Side-chain swaps in a minibinder against a Nudix hydrolase

The target, a Nudix hydrolase from Pentapetalae: MVVGCLIEHDNKILLCKRNIQPSYGLWTLPAGYMEIGESASEGAIRETWEEAGAKVEVISPFAQLDIPLIGQTYMIFLAKLITPHFSAGPESLECRLFALDDIPFESLSFSSMLVTLNLYIEDIKVGRPKFHYGIINKRPGTSPSEIHAYTLDYHLRT

The starting binder, 89 residues long: LPFKEFEGLSDEEKGQKALDELDRLLFLLFFLIYHRPDYVPVYKEFVKDANEIAKRLKLTKEQQEMFDKRVAESRELYEQAEEERRARQ

The predicted pose of the binder on its target:
């Protein structure tokens, strides 16, 4: 299971610019595989520290995104910065706070980031973050890097 | 009685299954390297599976071209991941 954080600070979202392939130079949420001996939220906090040098408090689960075709699942937590400090880890070129209107949608690293950020923006429009479940499917015959060639199916919002 | 329509459908279906399997494995490879750049062993299994599929199927010229493209994309991802992994040491 891959775990990560959607990080809020002063009505902005913290993103990291990838320093590694695939998707070098594109923006992502901090995320990575959960390890033995930690919970999903502890793993999300650890990945955030490793990639962004950021200390966060998990507020709630935000999204579970299943990818049945490859047997993978994301668990994304809504989090906030404990302090306004962050610094790019070895796998990040830079980390930056984005106002919602400035989120670089054309420069996101993978479809899960696009889905997560779109869900968050829609929730904020109607009042507050909610919990999401969905299935990410890739259009057959498309490259995995074509982030607009994916669909979010069986979407549940609570 | 010979089932020409059934046999013709079977050949095209086999070719499409091979392409679908390559798309799935390329997606898995991309996903694993994306989140774990040091997880190189998956590339070896991908190449092994692709070669077995190619040996068992008679692909059309068009299907073979798409097959070769997917294999080349997988190799590029693997080589880039290896280069970055070595640079981080």
């Amino acid at each position: 299971m891959v775990v990560g954080c959607l990080i809020e600070h002063d009505n902005k979202i913290l993103l990291c610019k990838r320093n590694i392939q695939p998707s070098y130079g594109l923006w992502t949420l901090p995320a990575g595989y959960m390890e033995i001996g930690e919970s999903a939220s502890e793993g999300a906090i650890r990945e955030t520290w490793e990639e962004a040098g950021a200390k966060v408090e998990v507020i709630s689960p935000f999204a579970q995104l299943d990818i049945p075709l490859i047997g993978q699942t994301y668990m994304i937590f809504l989090a906030k910065l404990i302090t306004p400090h962050f610094s790019a880890g070895p796998e990040s070129l830079e980390c930056r706070l984005f106002a919602l209107d400035d989120i670089p949608f054309e420069s996101l690293s993978f479809s899960s980031m696009l889905v997560t950020l779109n869900l968050y923006i829609e929730d904020i429009k109607v009042g507050r973050p909610k919990f999401h479940y969905g299935i990410i499917n890739k259009r057959p015959g498309t490259s995995p890097s074509e982030i607009h060639a994916y669909t979010l199916d069986y979407h549940l919002r609570t | 009685l010979p089932f020409k329509e059934f046999e013709g459908l079977s050949d095209e279906e086999k070719g499409q299954k091979a392409l679908d399997e390559l798309d799935r494995l390329l997606f898995l490879l991309f996903f694993l390297i994306y989140h774990r750049p040091d997880y190189v062993p998956v590339y070896k299994e991908f190449v092994k599976d692709a070669n077995e599929i190619a040996k068992r199927l008679k692909l059309t010229k068009e299907q073979q071209e798409m097959f070769d493209k997917r294999v080349a994309e997988s190799r590029e991802l693997y080589e880039q991941a290896e280069e970055e992994r070595r640079a981080r040491q």

The site centres on a hydrophobic patch formed by target Val2, Ile67, Leu69, Ile70, Tyr74 and Phe110, bordered by the stretches Arg18 to Pro22 and Lys138 to Ser145. The binder lays its first helix across this surface, with further contacts from the following loop and its third helix. All structures and changes in binding described here are predictions, with no measurement behind them.

Design 1 makes the swaps F27D and D68E. In the first helix, Phe27 packs against target Ile67, Leu69, Ile70, Phe110, Lys138, Pro144 and Tyr150, while Asp68, in the third, has no steady partner. Predicted affinity decreases sharply, and the binder cannot be placed reliably. Burying a charge among hydrophobic residues is the likely cause, though the swaps are not tested separately.

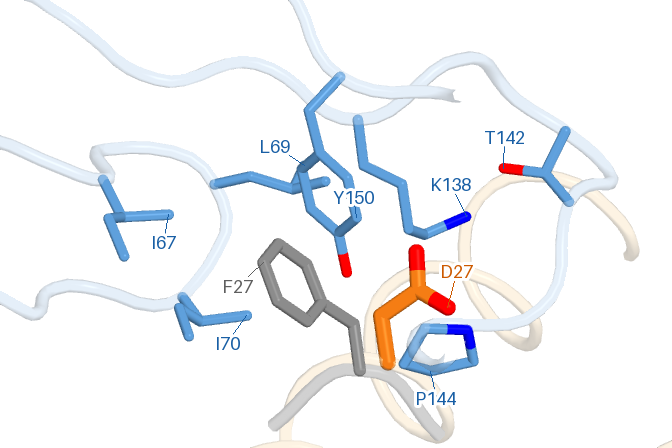
F27D laid onto the starting pose near target Ile67, Ile70 and Pro144, with the old side chain gray, the new one orange and target residues blue. Throughout, dashed lines are the polar contacts of just the one model drawn; the text goes by what most predictions agree on, which may be fewer bonds.

Design 2 tries F31M and I33Y in the first helix. Phe31 sits among target Val2, Ile67, Ile70, Gln72, Tyr74 and Phe110, and Ile33 rests on target Pro22. The predicted loss is large, and no dependable binding mode emerges. Flexible methionine may replace the ring poorly, or tyrosine may crowd the edge of the site.

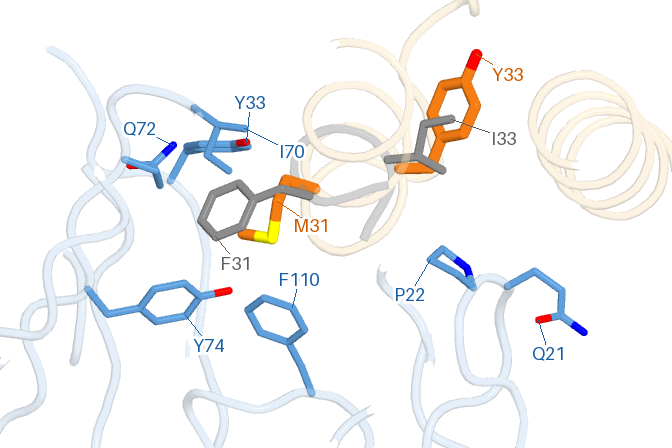
F31M and I33Y with target Pro22, Ile70, Tyr74 and Phe110.

Design 3 pairs Y34Q with E84H. Near the end of the first helix, Tyr34 lies against target Arg18, Pro22, Ser109 and Phe110 and hydrogen-bonds to Thr28 and Ser109. Glu84, in the third helix, bonds to the backbone of target Gln21. Computed binding hardly moves. Gln34 keeps a backbone bond to target Arg18 and reaches the Ser109 backbone, while His84 packs against target Gln21 and Tyr24, perhaps offsetting the lost contacts.

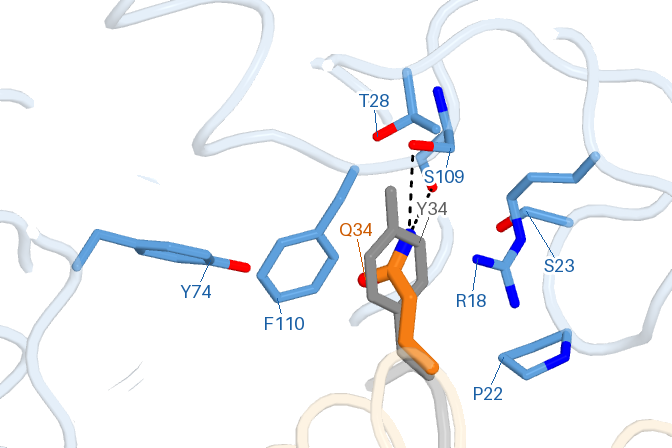
Y34Q with target Arg18, Thr28, Ser109 and Phe110.

Design 4 introduces D23E and P37V. Asp23, in the first helix, hydrogen-bonds to the backbone of target Gly141, and the loop residue Pro37 touches target Ile20. Predicted affinity increases greatly, and this becomes the working design. Glu23 keeps the bond and adds packing and a salt bridge with target Lys138. Val37 settles on target Tyr33, while binder Arg36 leaves that ring for target Ile20 and a salt bridge with Glu91. The new charge pairs plausibly explain the gain, but neither swap can be credited alone.

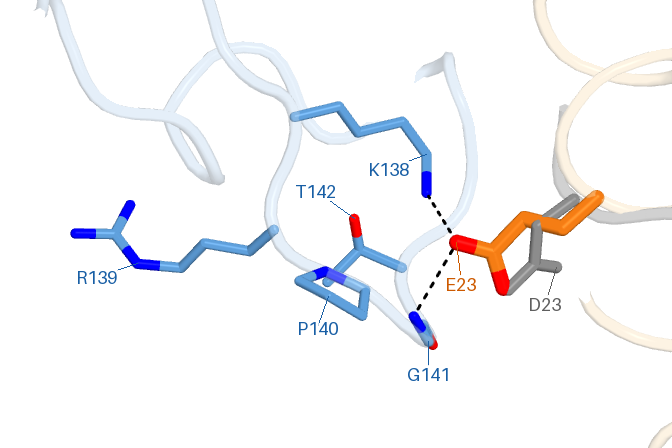
D23E with target Lys138, Pro140 and Gly141.

Design 5 makes one swap, F27L, where the ring now contacts target Ile67, Ile70, Phe110, Lys138 and Pro144. Computed binding goes up, and Leu27 joins the working design. Leucine retains all those partners except Ile67, so an aliphatic side chain appears sufficient. The contacts do not show why it is preferred.

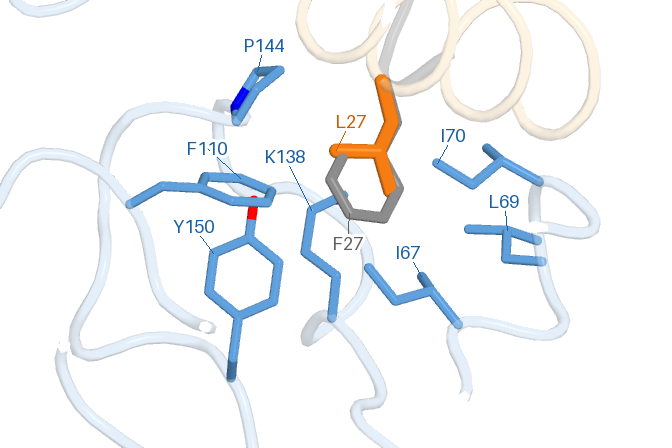
F27L with target Ile67, Ile70, Phe110 and Pro144.

Design 6 combines F30L and Y34F. Phe30, in the first helix, covers target Pro22, Phe110, Pro144 and Ser145, and the Tyr34 hydroxyl bonds to target Thr28 and Ser109. The pair is expected to hurt binding and is dropped. Leu30 no longer reaches target Ser145, the hydroxyl bonds vanish, and binder Glu23 and Leu27 lose some packing. Since Tyr34 has already been replaced without evident cost, reduced bulk at position 30 may matter more.

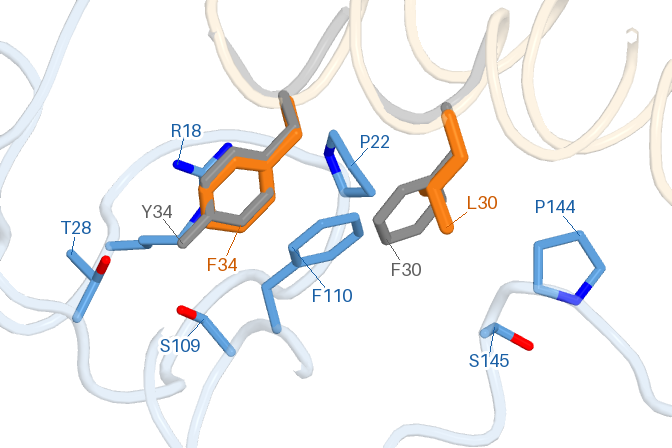
F30L and Y34F with target Pro22, Thr28, Ser109 and Ser145.

Design 7 changes the third helix with R70W and E84Q. Arg70 bonds to the backbone of target Gly141, while Glu84 contacts target Ile20 and Gln21. There is a predicted gain, and both swaps are carried forward. Trp70 trades the hydrogen bond for packing on target Gly141, and Gln84 keeps its contact with target Ile20 and its bond to the Gln21 backbone. A broad ring may suit the exposed glycine, and an amide can bond to backbone without a charge, so either swap could contribute.

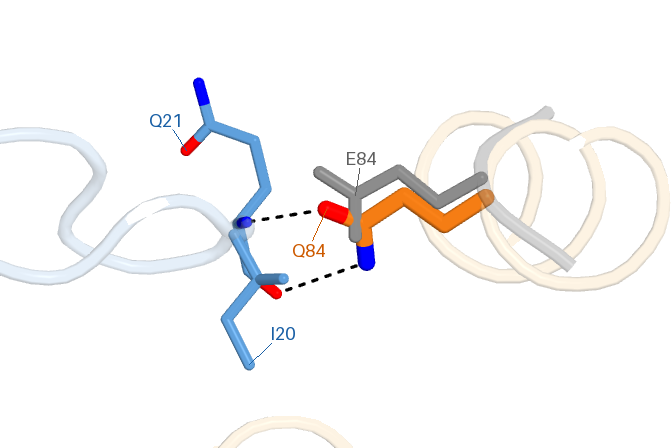
E84Q with target Ile20 and Gln21.

Design 8 tests E23D and F30W. Glu23 engages target Lys138, Pro140 and Gly141, and Phe30 lies between target Pro22, Phe110, Pro144 and Ser145. Predicted affinity stays level, leaving the working design unchanged. Asp23 loses packing but holds both the salt bridge and the backbone bond, and Trp30 keeps its predecessor's partners except Ser145. In this setting, either acid and either ring seem to serve.

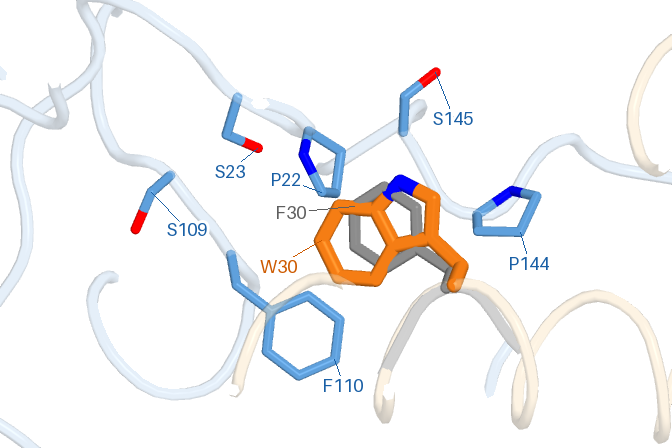
F30W with target Pro22, Phe110, Pro144 and Ser145.

Design 9 reverses two charges with R24D and E73R. Arg24, in the first helix, leans on target Leu69, and Glu73, in the third, hydrogen-bonds to target Ser143. Computed binding goes down steeply. Asp24 only grazes target Leu69 and Ile70, while Arg73 still bonds to target Ser143. Lost packing or altered electrostatics may contribute, but the contacts do not fully explain so large a drop.

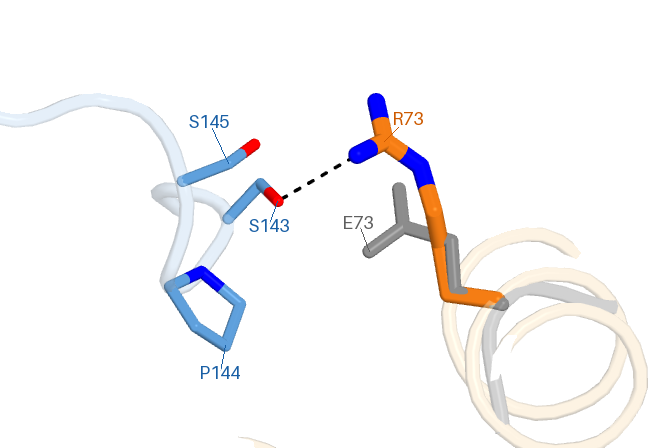
E73R with target Ser143, Pro144 and Ser145.

Design 10 carries R36K and E73G. Arg36 touches target Ile20 and pairs with Glu91, while binder Glu73 bonds to target Ser143. The prediction is essentially unchanged, and neither swap is kept. Lys36 reproduces the arginine's contacts, suggesting that either positive side chain will do. Gly73 has no stable contact, though a new bond from binder Lys69 to the target Gly141 backbone may compensate.

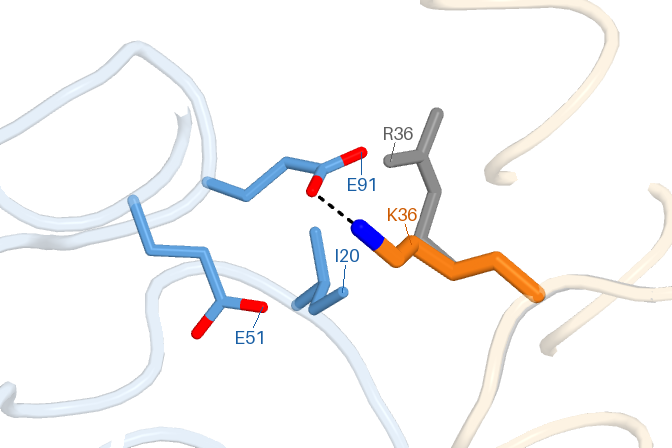
R36K with target Ile20, Glu51 and Glu91.

Design 11 applies E23P and K69L. Glu23 holds target Lys138 and Gly141, whereas Lys69, in the third helix, merely brushes target Gly141, Ser143 and Glu146. A large predicted loss follows. Pro23 makes neither the salt bridge nor the hydrogen bond, Leu69 has no steady partner, and Leu27 loses its packing with target Lys138. The missing acid is a likely cause, and proline may also distort the helix.

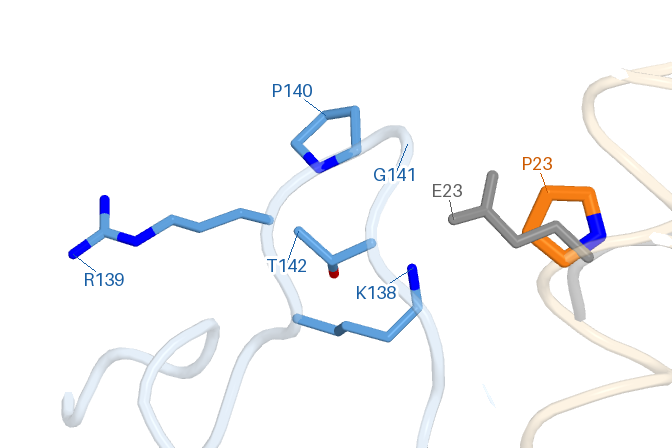
E23P with target Lys138, Pro140 and Gly141.

Design 12 makes L28G and I33A in the first helix, where Leu28 rests on target Ile70 and Ile33 on target Pro22. Computed binding holds about steady, and the working design stands. Both smaller residues only skim the target, Trp70 gains target Ser143, and Leu27 slips off target Lys138. The trimmed side chains appear to be secondary contacts.

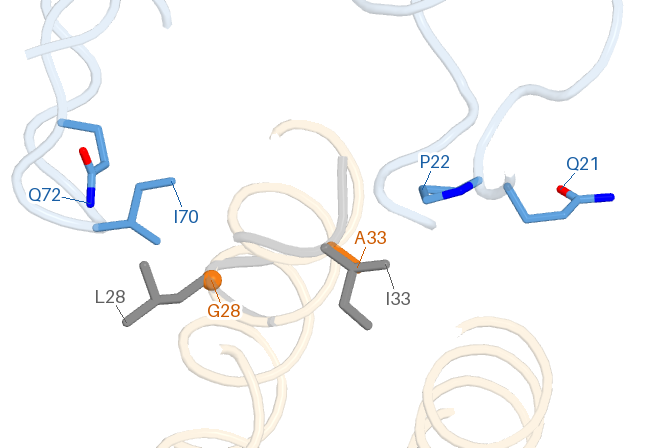
L28G and I33A with target Gln21, Pro22, Ile70 and Gln72.

Design 13 joins L32Y to Y34F. Leu32, in the first helix, has only marginal contact with target Tyr33, and binder Tyr34 bonds to target Thr28 and Ser109. No clear change in affinity is predicted, so the pair is set aside. Tyr32 remains peripheral, while Phe34 keeps the packing and backbone bond and also meets target Met113. The hydroxyl looks dispensable, which points toward F30L in design 6 without proving it responsible.

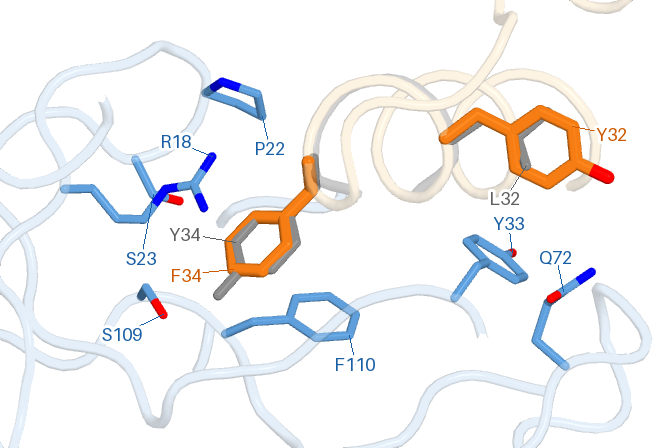
L32Y and Y34F with target Arg18, Tyr33, Ser109 and Phe110.

Design 14 brings in L26R and L27T. Leu26, in the first helix, sits on target Pro144, and Leu27 among target Ile70, Phe110, Lys138, Pro144 and Tyr150. Predicted affinity falls heavily, with no trustworthy placement of the binder. As in design 1, polar side chains probably suit this hydrophobic surface poorly.

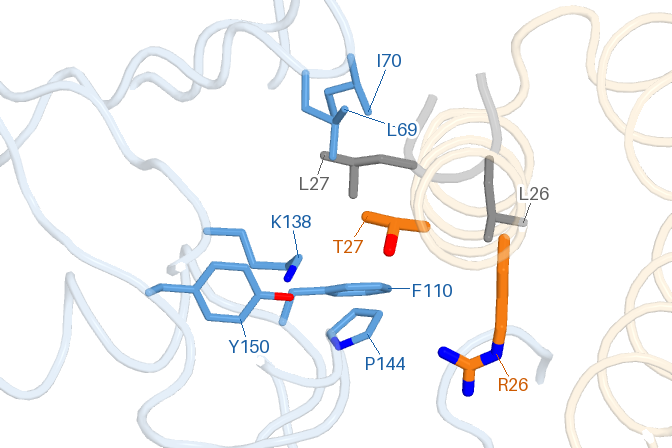
L26R and L27T with target Ile70, Phe110, Pro144 and Tyr150.

Design 15 uses E23L and F31L. Glu23 is tied to target Lys138 and Gly141, and Phe31 spans target Val2, Tyr33, Ile67, Ile70, Gln72, Tyr74 and Phe110. These swaps are expected to hurt binding badly. Leu23 exchanges the polar links for contact with target Leu69, and Leu31 falls short of target Val2 and Ile67. Binder His35 gains target Ala31 and Gly32, but binder Leu27 and Phe30 lose some packing. The lost charge, the smaller side chain at 31, or both could be responsible.

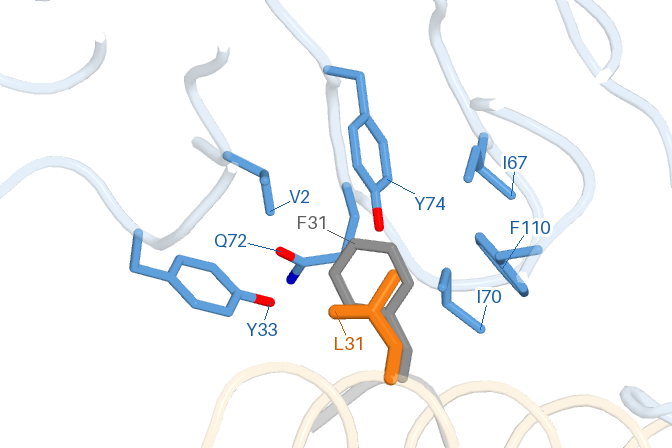
F31L with target Val2, Ile67, Tyr74 and Phe110.

The best overall is design 7, which carries D23E, F27L, P37V, R70W and E84Q and is predicted to bind far better than the start, with a confidently modelled interface.

Its sequence: LPFKEFEGLSDEEKGQKALDELERLLLLLFFLIYHRVDYVPVYKEFVKDANEIAKRLKLTKEQQEMFDKWVAESRELYEQAEEQRRARQ

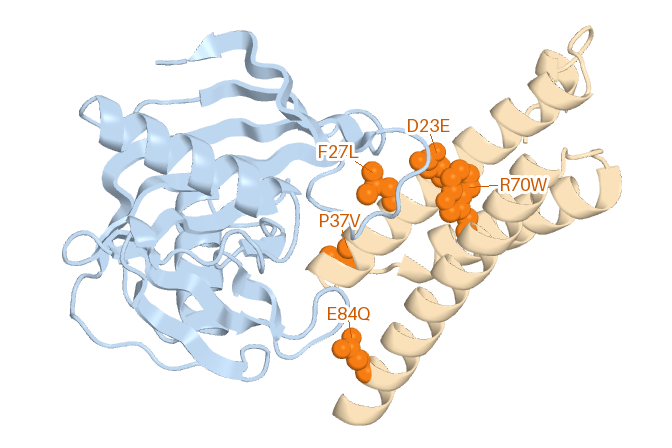
The final complex, with the target pale blue, the binder pale orange and the side chains that differ from the start as orange spheres.

The predictions favor a helix that presents a hydrophobic face to target Ile70, Phe110 and Pro144. On the binder, that means leucine over phenylalanine at 27 and, judging from paired swaps, a nonpolar residue at 26, an aromatic ring at 30 and phenylalanine at 31. Around this core, they favor an acid at 23 for target Lys138 and Gly141, and a positive residue at 36 for target Glu91. Binder Val37, Trp70 and Gln84 accompany predicted gains, while positions 28, 32, 33 and 34 appear more tolerant. They disfavor polar residues at 26 and 27, proline or leucine at 23, loss of the rings at 30 and 31, and reversing the charges at 24 and 73 together.